# Designing a minibinder for a Coemansia DinB-like protein

The target is a DinB-like domain-containing protein from Coemansia.

Target sequence: MDTETQLIVGAVTNLTSLSQMISGLTATTYTQESAALPGSTVGKHVRHLLEHFTQLLSALPLPMPKVDYAARKRNHDIEASVQGGIDGVDDILRELDRCTDYFGSGEWTVDKAVRVVDVMPDGQEAVFMSTLGRELWFCSHHTVHHVAIITTLLHEMGISTSAGLAYAPSTVKYQDQQQQQQEQSNITNDK

Starting binder sequence: MSKKKRKKIKKRRRELLRLLRELVADEVVVQQNAPSMDPDDAARMLEQLQEEIQSVVEELNGLRQ

The predicted pose of the binder on its target:
Amino acid sequence: MDTETQLIVGAVTNLTSLSQMISGLTATTYTQESAALPGSTVGKHVRHLLEHFTQLLSALPLPMPKVDYAARKRNHDIEASVQGGIDGVDDILRELDRCTDYFGSGEWTVDKAVRVVDVMPDGQEAVFMSTLGRELWFCSHHTVHHVAIITTLLHEMGISTSAGLAYAPSTVKYQDQQQQQQEQSNITNDK
Amino acid sequence: MSKKKRKKIKKRRRELLRLLRELVADEVVVQQNAPSMDPDDAARMLEQLQEEIQSVVEELNGLRQ
Repeated sequence: MDTETQLIVGAVTNLTSLSQMISGLTATTYTQESAALPGSTVGKHVRHLLEHFTQLLSALPLPMPKVDYAARKRNHDIEASVQGGIDGVDDILRELDRCTDYFGSGEWTVDKAVRVVDVMPDGQEAVFMSTLGRELWFCSHHTVHHVAIITTLLHEMGISTSAGLAYAPSTVKYQDQQQQQQEQSNITNDK
Repeated sequence: MSKKKRKKIKKRRRELLRLLRELVADEVVVQQNAPSMDPDDAARMLEQLQEEIQSVVEELNGLRQ
């Protein structure tokens, strides 16, 4: 399987799993502040991870793409309600459809140059040269990390989640299961 | 490749991505309900969904050709 397909499938899978996980939450649960992590809510983690995708995907069509993951969007609808979170996921999935079209036509490749900016501990801006493939990979893995935090917050509130939802749900399991089935077939043929 | 063929591939790609999202959402629901299900039934449902997801992903990869 080519790299572009794996990156898109991984991102779509992780975001769809997130949307399904939050769709069953109450407004209270979604906005409840953590006792262990003051100021932290499920909604804020959803907004944070989606903003990474937004910063990347909105920069790509522009000349000399520049991504600032720390740039704050002032649209708080995503963190304010479950429906805002679901709508935010749908917006990113729609942007990923466009990204997939550009990969399919060859207009973009994983090697497309991207400049990533960040503020260093001394307060000065640094610029890192990167690629579309590396940053899309990062946004997807960043989602997995924030889903793990979200499941921790939900556990604090007495809400159980499947461990599989925290760590790369169906795409990873699917690939592992396919490999196991092939290995089992090979073992039986050896007998 | 003709413009008509490119349009058909783009349409199929979008259809497959929508189907992927539906299958992943269904898989999450089954995973969430699995503790209250017959374990053999839950395993069979997950296996079927995972096979359908593989089929979708393989077709998506083929459209890159």

All structures here are computer models, and every effect on binding is predicted from them rather than measured.

## The two helices and the C-terminal loop

What does V57→M, in the binder's second helix, do to the starting design?

Result: The mutation is predicted to impair binding greatly. V57 rests against target M1 and V9. Methionine keeps both and reaches target T171 and Y174, but the binder shifts, and its K10 and R13 lose their salt bridges to target D101. The longer side chain may gain its contacts at the expense of the overall fit. The starting design remains the parent sequence, the best so far and the basis for new variants.

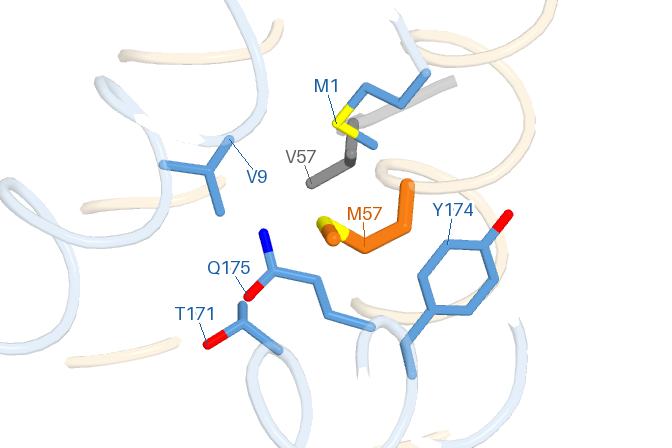
V57→M, with the old side chain in gray, the new one in orange, and target M1, V9, T171 and Y174 in blue. Throughout, dashed lines are the polar contacts of just the one model drawn; the text goes by what most predictions agree on, which may be fewer bonds.

How does R13→Y, in the binder's first helix, fare?

Result: Predicted binding is about the same, and the mutation is not kept. Tyrosine preserves the contact with target T100 but, being uncharged, cannot form arginine's salt bridge to target D101. Binder K10 loses its bridge too as the pose shifts. New contacts, including binder L17 with target I8, may compensate.

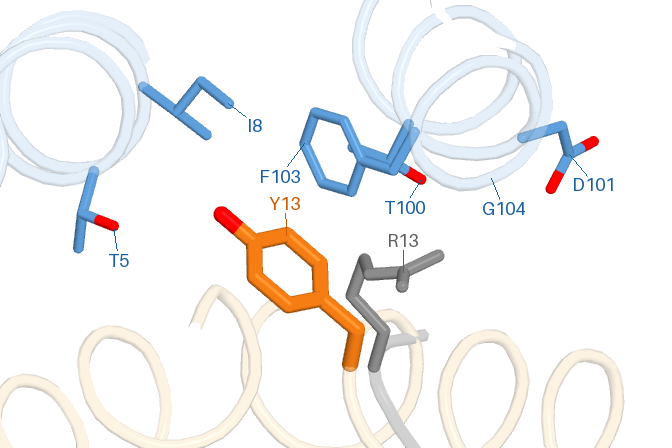
R13→Y with target I8, T100, D101 and F103.

What follows from R21→V, further along the same helix?

Result: This variant is predicted to impair binding. Arginine lays its long side chain against target V12 and L93 and pairs its charge with target D97. Valine retains only the V12 contact, and the binder sits differently, suggesting that arginine's reach and charge help position it.

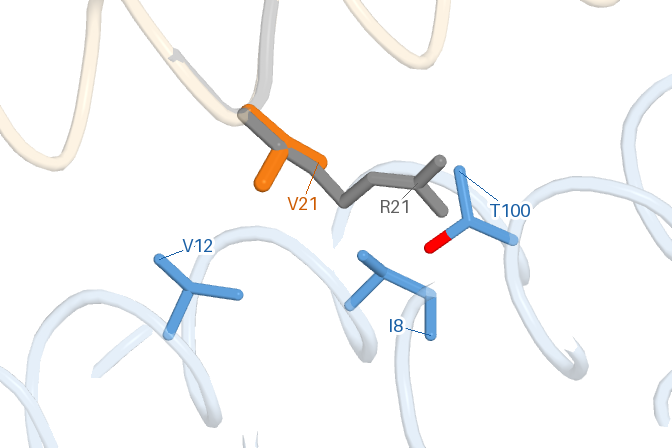
R21→V with target I8, V12 and T100, the old binder superimposed on the new pose.

What happens with V28→I, late in the first helix?

Result: The prediction is impaired binding. Valine meets target S17, Q20 and L165, whereas isoleucine, though larger, loses L165. The extra carbon may fit this surface less well.

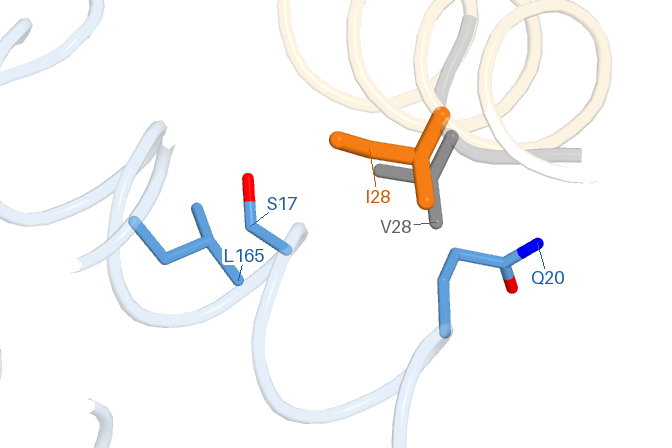
V28→I with target S17, Q20 and L165.

How does binding respond to Q54→D in the second helix?

Result: Little change is predicted, so the parent sequence stays. Neither side chain holds a consistent contact with the target, which probably explains why the added negative charge is tolerated.

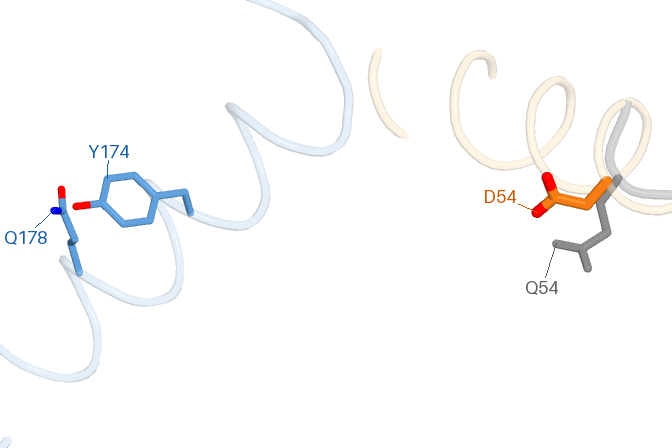
Q54→D with target Y174 and Q178.

What is the effect of R64→K in the binder's C-terminal loop?

Result: Modelled binding is essentially unchanged, and R64 is retained. Arginine forms salt bridges with target D2 and E4 and a hydrogen bond to the backbone of target F103. Lysine loses the D2 bridge but still touches that residue and keeps the other bonds, so either positive side chain seems to serve.

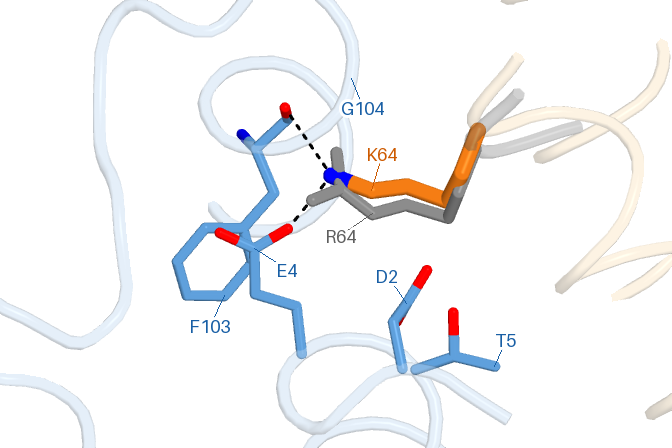
R64→K with target D2, E4 and F103.

## Nonpolar contacts and their polar neighbors

What happens when Q50→S and V57→W are combined in the second helix?

Result: Together they are predicted to impair binding severely. In the parent sequence, Q50 has no lasting target contact, while V57 lies against target M1 and V9. The variant cannot be placed reliably, so its contacts are unknown. Crowding by tryptophan would agree with the methionine result, but the two mutations' effects cannot be separated.

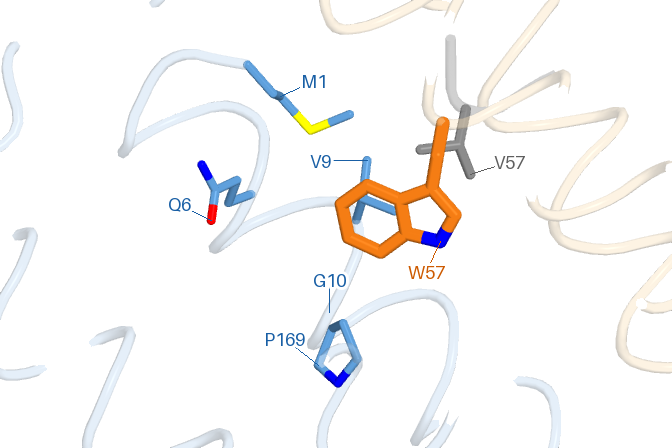
V57→W with target M1, Q6, V9, G10 and P169.

How does Q54→E, also in the second helix, compare with the parent sequence?

Result: It leaves predicted binding about level and is not adopted. Like glutamine, glutamate finds no stable partner on the target. Binder V28 loses its contact with target L165, so that loss alone need not be costly.

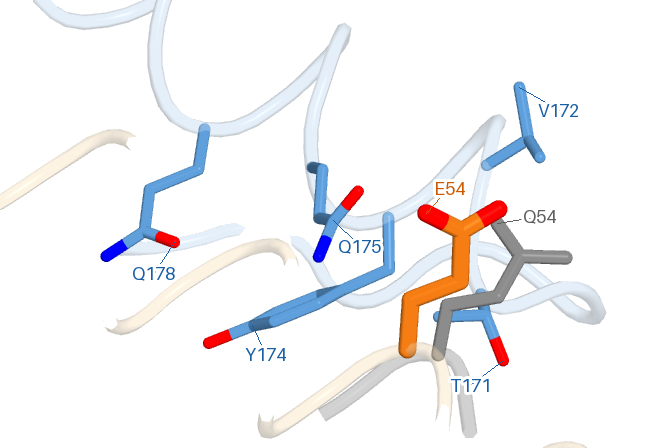
Q54→E with target T171, Y174, Q175 and Q178.

What does V28→L do in the first helix?

Result: Leucine is predicted to impair binding greatly. It touches target S17, Q20 and L165 just as valine does, so the contacts do not explain the drop. Taken with the isoleucine variant, it suggests that this site prefers valine's compact shape.

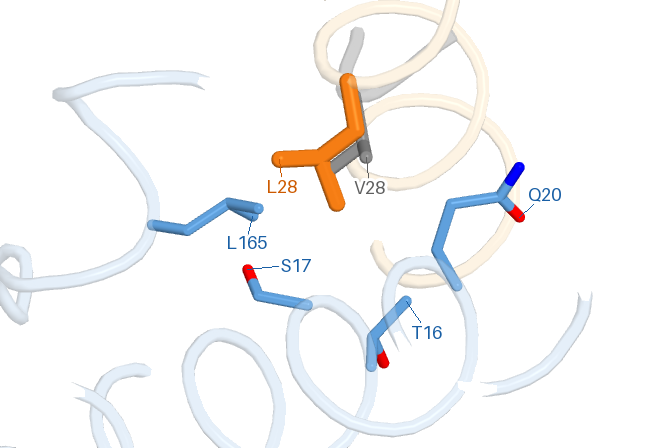
V28→L with target T16, S17, Q20 and L165.

How do V24→S and Q32→M, both in the first helix, fare together?

Result: Binding is predicted to be greatly impaired. V24 nestles against target T13 and T16, while serine keeps only T16. Binder position 32 goes from grazing target Q20 and M21 to grazing target S162 and G164, and the pose shifts. Lost nonpolar contact with threonine is a plausible cause, though neither mutation is tested alone.

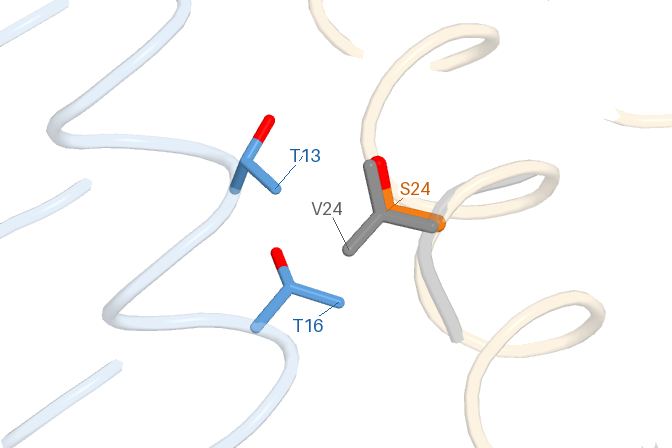
V24→S with target T13 and T16, the old binder superimposed on the new pose.

What comes of pairing L17→R in the first helix with Q54→E in the second?

Result: The pair is predicted to impair binding sharply. In the parent sequence, L17 touches target T100 and Q54 has no regular partner. No dependable pose emerges for the variant. Since Q54→E alone is neutral, suspicion falls on L17→R, which may force a long, charged side chain into a space better suited to leucine.

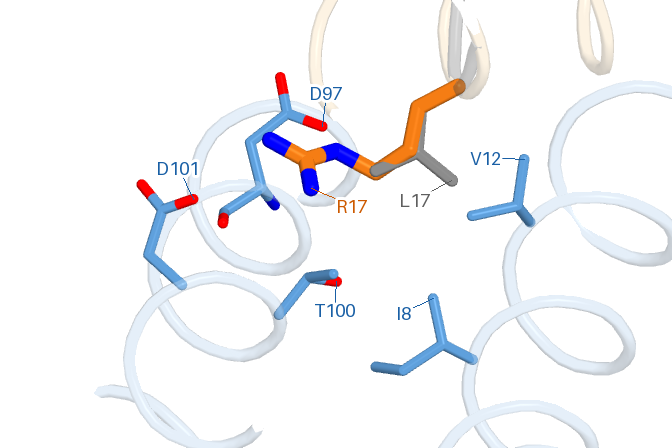
L17→R with target I8, V12, D97, T100 and D101, the variant superimposed on the parent's pose.

## Polar positions along the helices

What is the effect of R13→Y with its first-helix neighbor R14→G?

Result: This combination is predicted to impair binding. Tyrosine again keeps target T100 and gives up the salt bridge to target D101. Binder R14 only brushes D101, glycine only brushes target D97, and the pose shifts. Because R13→Y alone changes little, glycine is the likelier cause, perhaps because its flexibility destabilizes the helix.

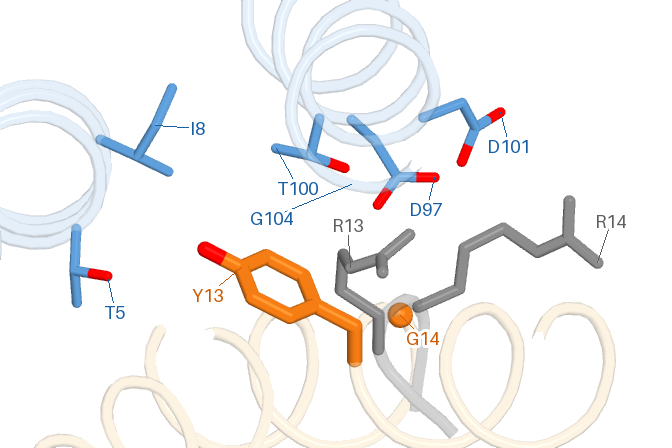
R13→Y and R14→G with target I8, D97, T100 and D101.

How does the second helix take Q50→L together with E51→A?

Result: A large impairment of binding is predicted. Neither original residue consistently touches the target, and the variant's placement is too uncertain to interpret, so contacts offer no explanation.

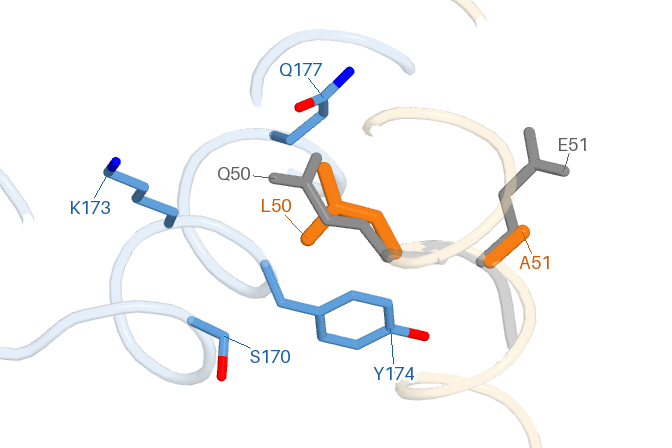
Q50→L and E51→A with target S170, K173, Y174 and Q177, the variant superimposed on the parent's pose.

What does R14→H do in the first helix?

Result: Histidine is predicted to improve binding, and this variant becomes the parent sequence. Where arginine only skims target D101, histidine hydrogen-bonds to it and lies against target D97. Its compact polar ring appears to suit this acidic patch, outweighing the loss of binder R64's hydrogen bond to the backbone of target F103.

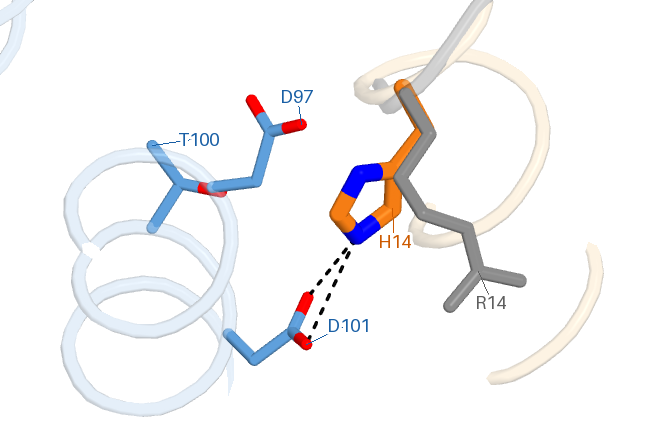
R14→H with target D97, T100 and D101.

What happens when Q54→D and N61→L are added to the second helix of this parent sequence?

Result: The two are predicted to improve binding, and both are kept. Q54 touches target Y174 in this parent, a contact that aspartate gives up. N61 touches target M1 and hydrogen-bonds to the backbone of target D2, whereas leucine settles against target D2 and T5, probably through their nonpolar carbons.

The pose also shifts. Binder H14 gains a hydrogen bond to target D97, binder R13 reaches target F103, and binder L17 moves from target T100 to I8, while the salt bridges to target D101 disappear. The earlier neutral result for Q54→D points toward N61→L as the cause, but that result comes from a different parent, and leucine is not tested alone.

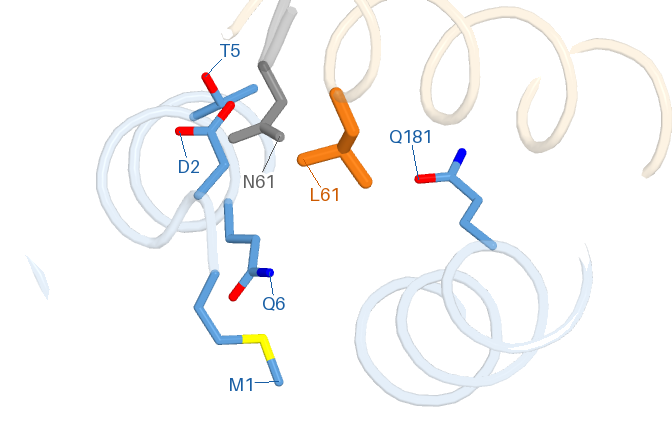
N61→L with target M1, D2, T5 and Q6.

## The whole interface

The best design carries R14→H, Q54→D and N61→L. It is predicted to bind far better than the starting design, and its interface is modelled with confidence.

Final binder sequence: MSKKKRKKIKKRRHELLRLLRELVADEVVVQQNAPSMDPDDAARMLEQLQEEIDSVVEELLGLRQ

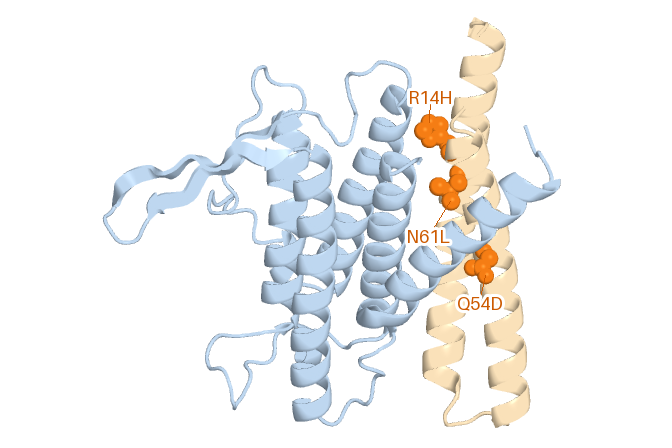
The final complex, with the target in pale blue, the binder in pale orange, and the mutated side chains H14, D54 and L61 as orange spheres.

The predictions favor a first helix that lays L17, L20, R21, V24 and V28 along the target helix running through I8, V9, V12, T13, T16, S17 and Q20. Within that row, they prefer a long arginine at binder position 21 and a compact valine at 28. They also favor histidine at binder position 14 for hydrogen bonds to target D97 and D101, whereas salt bridges to D101 appear dispensable.

Near the target's N-terminus, the favored binder has valine at 57, probably leucine at 61, and a positive side chain at 64 facing target D2 and E4. Binder position 54 tolerates an acidic residue.

The predictions argue against larger side chains at binder positions 28 and 57, even when they add contacts. Less certainly, because the evidence comes from paired mutations, they also disfavor glycine at 14, arginine at 17, serine at 24, and nonpolar replacements for Q50 and E51 together.